Substitutions in a minibinder for a DUF6036 protein

The starting design is a 63-residue minibinder that sets its strands and a helix against a DUF6036 domain-containing protein from Rhodocyclales. Every structure and binding verdict here is computed, not measured.

Target: MNTPMTDAILQLFSNLGEELARRQVPPGAVHAYIFGGCAVHLYAQSRASTDVDAEFAYPQPLKSELMLILADLPPVDYDDPEEGPSQLAYDPTFNPTLGPLHMDYQDHAVPLEGIRESPVVVMLPSIEDIALSKLGRLGDVDLEDILTLLALPEASWERFEQLALEAAKYYVGPDLTPNLAHVRRKFDERRPS

Starting binder: MRRRYKVRGVLRKNGEKIDLDEIVDLEVDDDDDDEDIVAAIDLEFSDEFADENSTLIIRVKKL

Structure prediction before any mutation:
């Protein structure tokens, strides 16, 4: 059973898929990889979000049309159990090439069910890849998201660390090792002995 | 000024994955930010390696 926010995420991407289908884009041509608070919610339902952060993989000729459609994609309304009436909108300012991401994260991702016969396939990156994506800025919410994700039973600190060290080799921002050490300290404080 | 970047690219075409690993030398202005630089590198790699049936992802590190 999906949360209202999960249904809103699926509806937003279903709406995108309908626009692409009207333009004769074949099923499966566009992959949308979800990040940010929506990705955390899909795994842990720990908090709500109003923005959808995504990286898209698509054939080159489609780029301009996809960007125009995304710029005009209407928000989806939903009722959050804690926050009440809410909106979910695609965030055009999210730029994953500026954040730390593992080069192979797309191979770690799995398709999210709930949209059929659509030009858009929604992809959920691995827990550790989503956590890594928050390691660059590492604000208070980013840190809490990372710790929430790494507390999940299927998560692995060792895998997260490996991905972070590999991603650091090709990260445009500052050195990730201080942030990784900070997360390690907080992770250890929460870990049962 | 001239700056060097280490660039890793992953090109996906027809179910195949091709790894690219290059050092790129760019003329950059004082007010170019990271987004400008990554966009310029992405365009250069797309022009050289990508075609109408491929997707390209890059990651960049300053040297």
């Amino acid at each position: 059973m999906n949360t209202p926010m999960t249904d809103a995420i699926l509806q937003l991407f279903s709406n995108l898929g309908e626009e692409l289908a009207r333009r004769q884009v074949p099923p499966g041509a566009v992959h949308a990889y979800i990040f940010g608070g929506c990705a955390v919610h899909l795994y842990a339902q720990s908090r709500a979000s109003t923005d959808v952060d995504a990286e898209f993989a698509y054939p080159q000729p489609l780029k301009s049309e996809l960007m125009l459609i995304l710029a005009d994609l209407p928000p989806v309304d939903y009722d959050d159990p804690e926050e009440g009436p809410s909106q979910l909108a695609y965030d055009p300012t999210f730029n994953p090439t500026l954040g730390p991401l593992h080069m192979d994260y797309q191979d770690h991702a799995v398709p999210l069910e709930g949209i059929r016969e659509s030009p858009v396939v929604v992809m959920l990156p691995s827990i550790e890849d989503i956590a890594l994506s928050k390691l660059g800025r590492l604000g208070d919410v980013d840190l809490e998201d990372i710790l929430t994700l790494l507390a999940l039973p299927e998560a692995s600190w060792e895998r997260f660390e490996q991905l972070a060290l590999e991603a650091a080799k090709y990260y445009v921002g500052p050195d990730l090792t201080p942030n990784l050490a900070h997360v390690r300290r907080k992770f250890d404080e929460r870990r049962p002995s | 000024m001239r700056r060097r970047y280490k660039v890793r690219g992953v090109l996906r075409k027809n179910g195949e994955k091709i790894d690219l690993d290059e050092i790129v030398d760019l003329e950059v202005d004082d007010d170019d930010d990271d987004e400008d630089i990554v966009a310029a590198i992405d365009l250069e790699f797309s022009d050289e390696f990508a075609d109408e049936n491929s997707t390209l992802i890059i990651r960049v590190k300053k040297l």

The binder's third strand forms backbone hydrogen bonds to target Y170 and V172, and its helix meets target T97 and L98. Binder R12 and K17 form salt bridges with an acidic patch, target D104 and D107. Below, residues belong to the binder unless marked as the target's. Each mutant is built on and compared with the reference, the best design so far.

How does D21E+V60M affect the predicted favourability of binding?

Result: It goes up. On the second strand, E21 keeps the hydrogen bond to target Y170 and now also rests against it. On the third, M60 adds packing with target V172 and a backbone hydrogen bond to target Y171. Longer side chains may fit this loop more closely. This mutant becomes the reference.

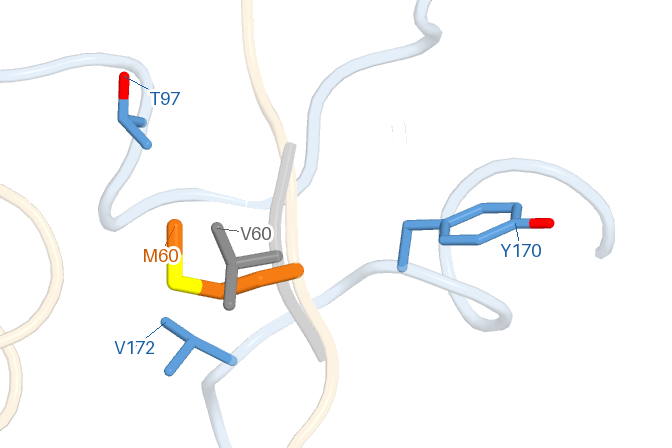
V60M beside target T97, Y170 and V172, with the old side chain gray, the new one orange and target residues blue. Dashes in these pictures mark polar contacts in a single prediction; the text goes by what most predictions agree on, which may be fewer bonds.

If I introduce D34N+E52D, does predicted binding go down?

Result: No, it goes up. In the helix, D34 only grazed target L98 and V172, whereas N34 settles against that valine, perhaps because a neutral amide suits a nonpolar neighbour better. Loop residue 52 touches target P61 either way. Neither substitution is tested alone, and both carry forward.

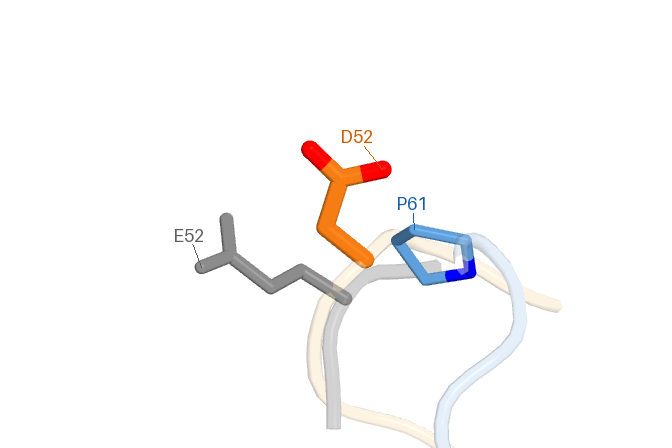
E52D beside target P61.

What verdict would you give M60V for binding the target?

Result: Unfavourable; predicted binding goes down. Valine keeps the backbone hydrogen bonds to target Y170 and V172 but loses the one to target Y171, along with the packing against target V172. This single reversal shows that methionine contributes, probably through its reach. M60 stays.

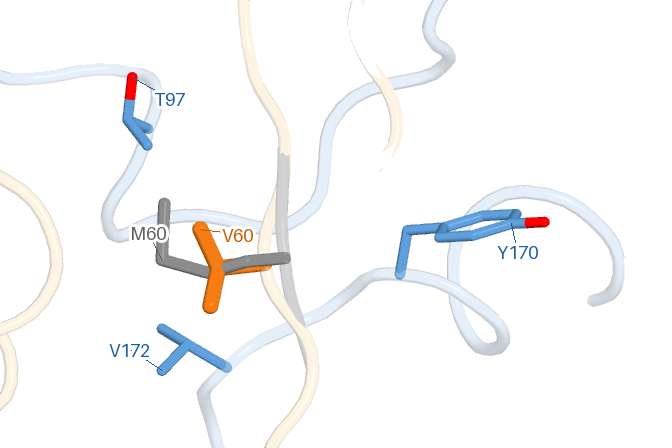
M60V with target T97, Y170 and V172.

Is the R8V+S54L mutant expected to hold onto the target as well as before?

Result: Yes, about as well. On the first strand, V8 touches target M103 and Y170 as arginine did. Loop residue 54 goes from glancing contact to a backbone hydrogen bond with target Q60, and D42 and S46 engage target K63. However, E21 leaves target Y170 and D52 leaves target P61, so gains and losses may cancel. The reference is unchanged.

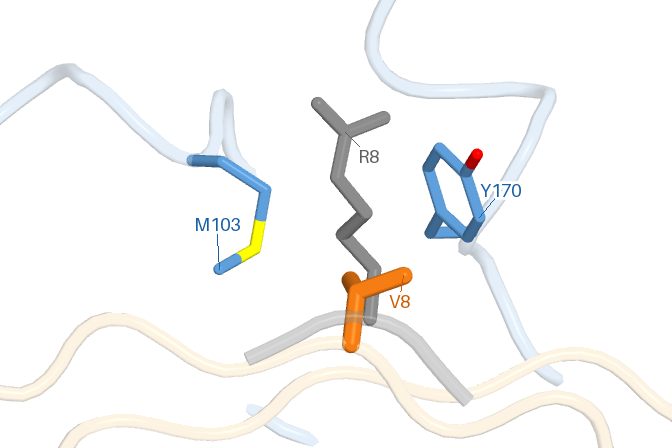
R8V beside target M103 and Y170.

True or false: relative to the reference, R12Q+K17H is predicted to favour binding.

Result: False; it is predicted to disfavour binding strongly. R12 formed a hydrogen bond to target Q106 and a salt bridge to target D107, while K17 paired with target D104 and D107. The mutant cannot be placed reliably, but losing positive charge opposite an acidic patch is a plausible cause. Neither substitution is kept.

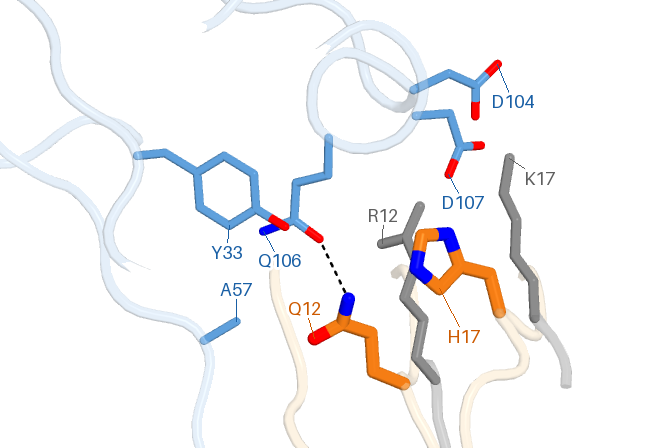
R12Q+K17H near target D104, Q106 and D107.

How is the computed favourability of binding affected by K17H+T55L?

Result: It falls sharply, and the binder's position becomes uncertain. Histidine, shorter and mostly neutral, probably cannot replace lysine's salt bridges to target D104 and D107. K17H also appeared in the previous mutant, which makes it a suspect, but T55L changes a third-strand residue that lay against target A57 and Y58. The reference stands.

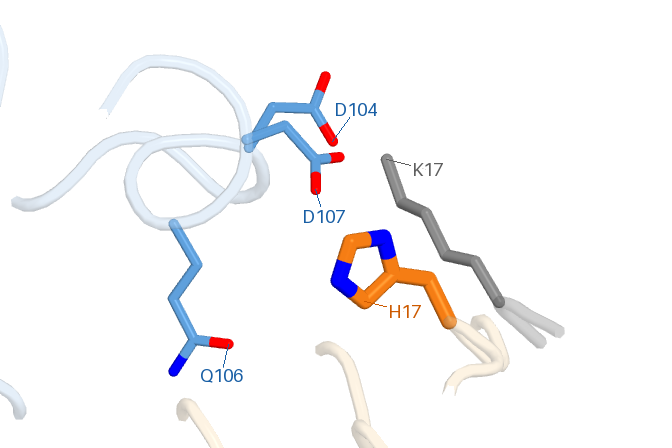
K17H with target D104, Q106 and D107.

If I introduce R8K+R59N+L63I, does modelled binding go down?

Result: Yes, it drops steeply, leaving no dependable model of the complex. R8 touched target M103 and Y170, and L63 had no stable contact. On the third strand, R59 lay across target T97, L101, M103 and Y170 and paired with target E55. A short, polar asparagine may cover that largely nonpolar surface poorly, though its effect is not isolated. All three are discarded.

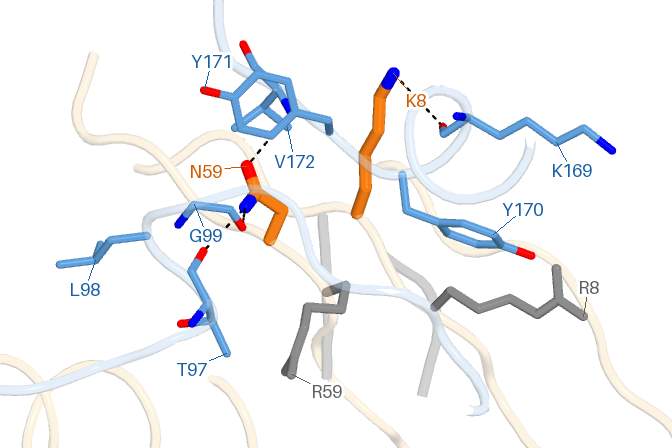
R59N+R8K with target residues including T97 and Y170.

What verdict would you give L56M+I58V+M60R?

Result: Very unfavourable; predicted binding falls a long way. L56 and I58 only brushed target Q60 and T97, respectively, while M60 held the target loop at V172. With no trustworthy placement, the cause is uncertain: arginine may suit that nonpolar contact badly, or the other changes may unsettle the third strand. None carries forward.

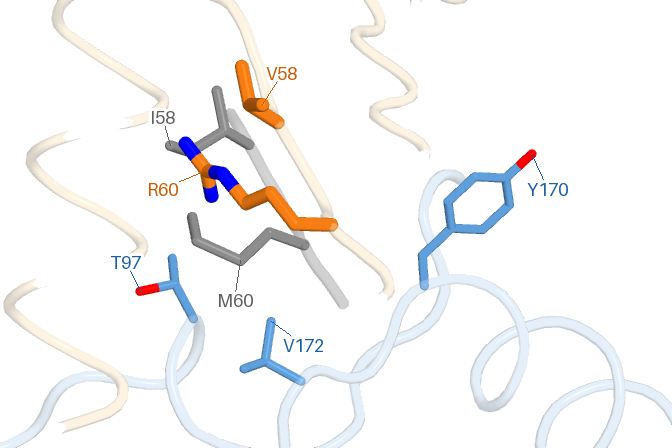
M60R+I58V near target T97, Y170 and V172.

Is the R8L+L43K+A50L mutant predicted to hold on as well as the reference?

Result: Yes, and even better. L8 retains contact with target M103 and Y170, loop residue L50 still meets target Q60, and helix position 43 still has no lasting contact. Elsewhere, R59 trades its salt bridge with target E55 for a hydrogen bond to the backbone of target L101, while V10 and T55 lose some packing. These contacts do not clearly explain the gain. This mutant becomes the reference.

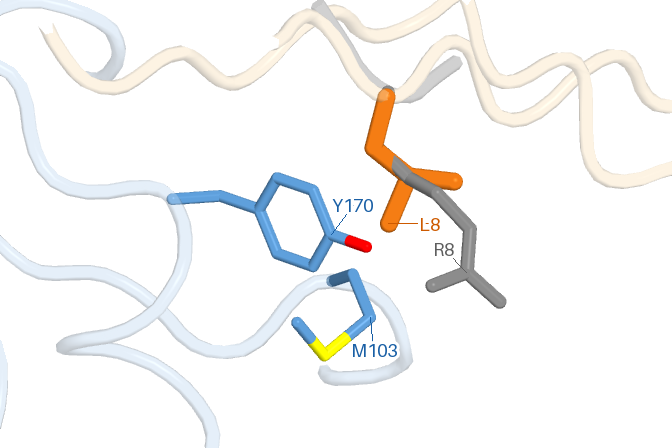
R8L beside target M103 and Y170.

True or false: K61L is expected to favour binding.

Result: False; predicted binding is far weaker. On the third strand, K61 lay along target K169 and Y170, but leucine reaches only the tyrosine. E21 also lets go of target Y170, and V38 of target V172, although other packing appears at target M103 and Y58. Lysine's length or charge may help organise this region. K61 stays.

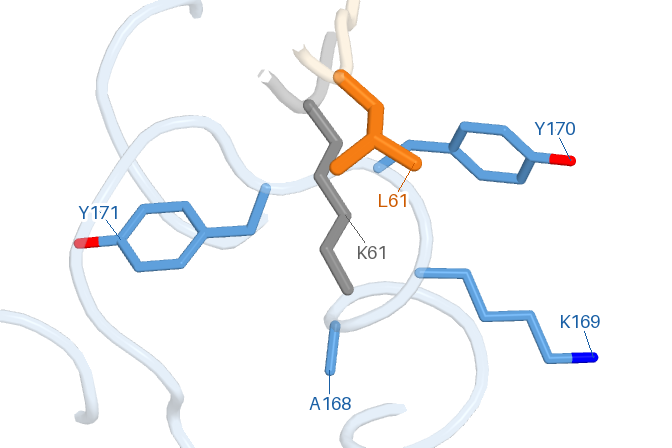
K61L with target A168, K169, Y170 and Y171.

How does V38T+R59N affect the predicted favourability of binding?

Result: It goes down greatly, and no reliable arrangement emerges. Helix residue V38 sat against target T97, L98 and V172, and R59 against target L101 and Y170. Both substitutions put small polar groups where packing was largely nonpolar, so either could be costly. The reference is retained.

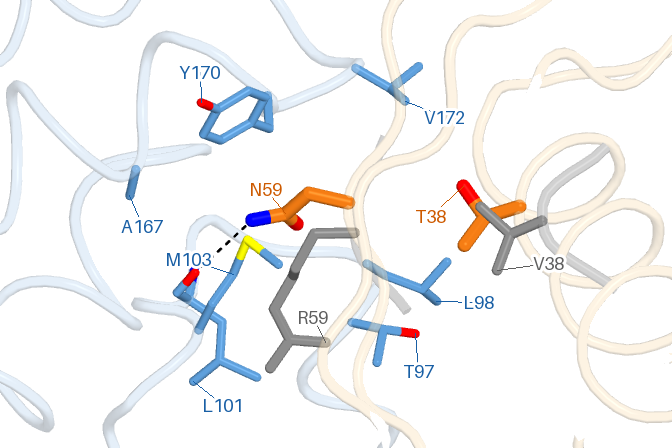
R59N+V38T near target T97, L98, L101, Y170 and V172.

If I introduce R59L, does predicted binding go down?

Result: No, it rises substantially. Arginine touched target L101 and Y170 and donated a hydrogen bond to the former's backbone. Leucine gives up that bond and nestles among target T97, L101 and M103. Meanwhile, I57 gains contact with target Y105 and V38 loses it with target T97. The site appears to prefer a compact hydrocarbon to a charged group. R59L joins the reference.

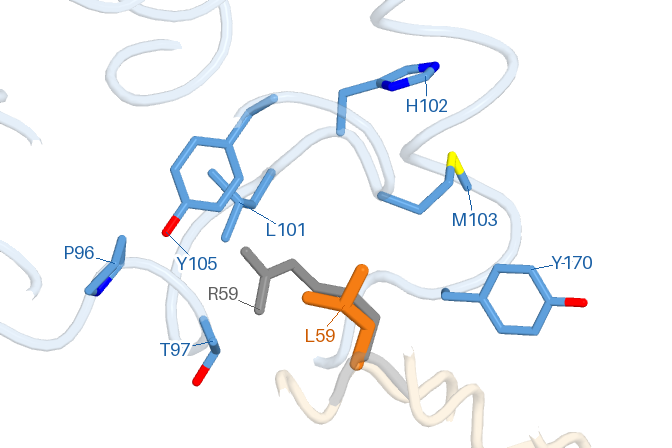
R59L among target T97, L101, M103, Y105 and Y170.

What verdict would you give L8R+E21D+L59R?

Result: Strongly unfavourable; computed binding drops. R8 keeps the same partners, and D21 keeps its hydrogen bond to target Y170 but loses the packing. R59 exchanges target T97 for Y170, and I57 parts from target Y105. Given the previous mutant, removing L59 probably explains much of the loss. The reference stands.

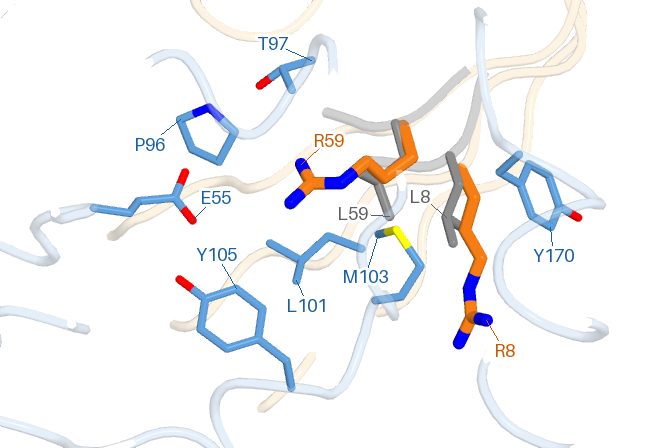
L59R+L8R near target T97, L101, M103 and Y170.

Is the V7L+L59Y mutant expected to hold on as well as before?

Result: No, it is predicted to hold on far less well, and its placement is unresolved. Tyrosine may be too bulky for leucine's niche among target T97, L101 and M103. V7 scarcely met target Y170, but enlarging it could disturb the first strand, so either change may be responsible. Both are dropped.

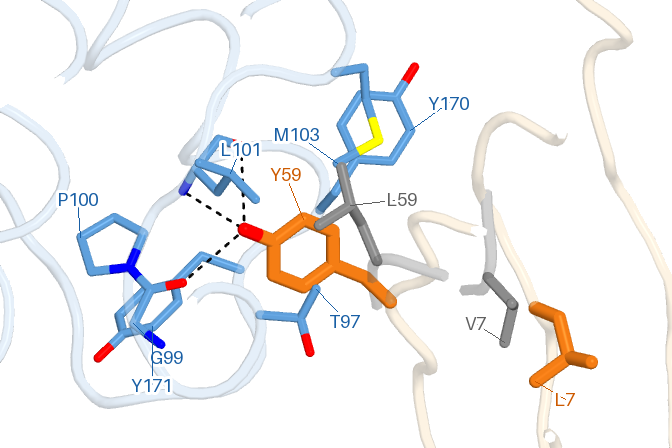
L59Y+V7L with target T97, L101, M103 and Y170.

True or false: L8K+L63I is predicted to favour binding.

Result: False; predicted binding is essentially unaffected. K8 meets target M103 and Y170 as leucine did, probably through its hydrocarbon stem. Terminal residue 63 has no persistent contact in either form. Added packing by V10 and L59 brings no clear benefit, and the reference is unchanged.

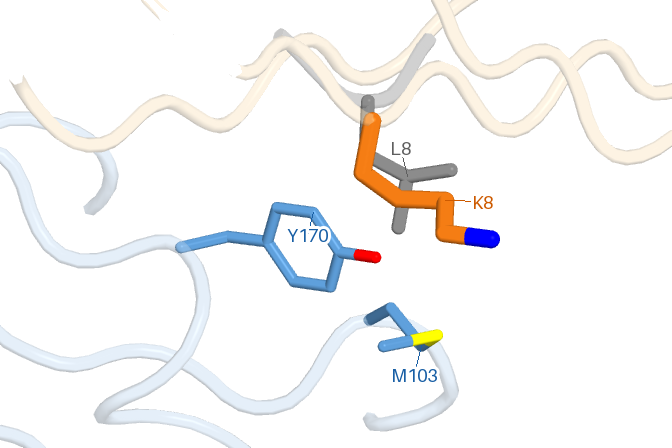
L8K beside target M103 and Y170.

How is the modelled favourability of binding affected by E21N+L50M+M60G?

Result: It falls sharply. N21 loses target Y170, M50 loses target Q60, and G60 keeps only the backbone hydrogen bond to target Y170. The binder shifts, bringing K13 to target E55 and Y58 while K6, L8 and R12 lose contacts. Flexible glycine may loosen the third strand's hold, though three changes act together here. None is kept.

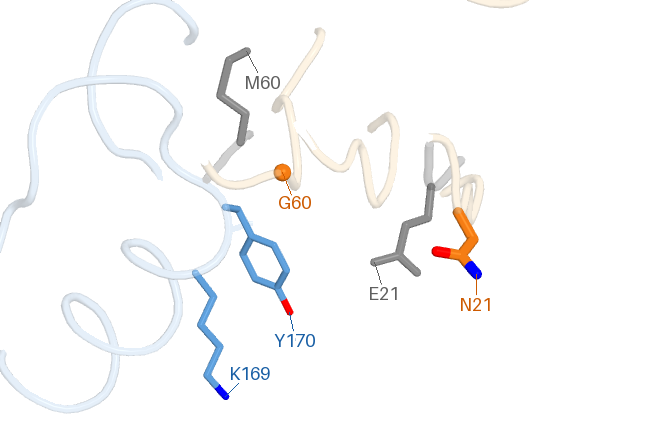
M60G+E21N near target K169 and Y170, with the old binder overlaid on the new pose.

The best design overall is the reference established by R59L. It carries R8L+D21E+D34N+L43K+A50L+E52D+R59L+V60M, has a confidently modelled interface, and is predicted to bind far better than the start.

Final binder: MRRRYKVLGVLRKNGEKIDLEEIVDLEVDDDDDNEDIVAAIDKEFSDEFLDDNSTLIILMKKL

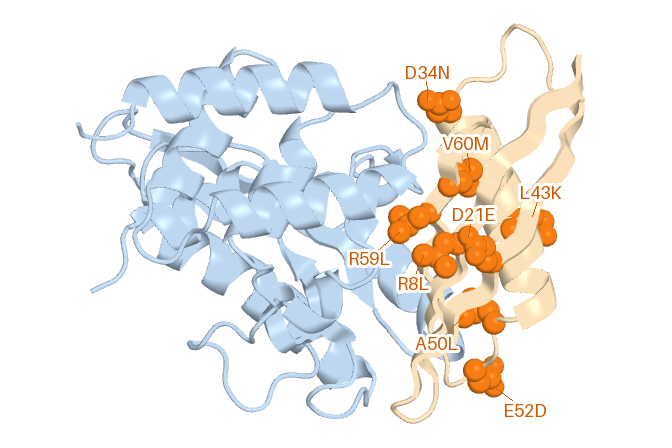
The final complex, with the target pale blue, the binder pale orange and side chains that differ from the start as orange spheres.

The predictions favour an interface carried by the binder's third strand: aliphatic leucine at 59 against target T97, L101 and M103, long nonpolar methionine at 60 against target V172, and lysine at 61 along target K169 and Y170. Evidence from combined substitutions also supports positive side chains at 12 and 17 facing the acidic patch, glutamate at 21 reaching target Y170, and a nonpolar residue at 38. Position 8 is more tolerant, reaching target M103 and Y170 with either aliphatic or long basic side chains.

The predictions argue against arginine at 59, valine at 60 and leucine at 61. Less directly, they warn against small polar or bulky aromatic residues at 59, arginine or glycine at 60, and removing the positive charge opposite target D104 and D107.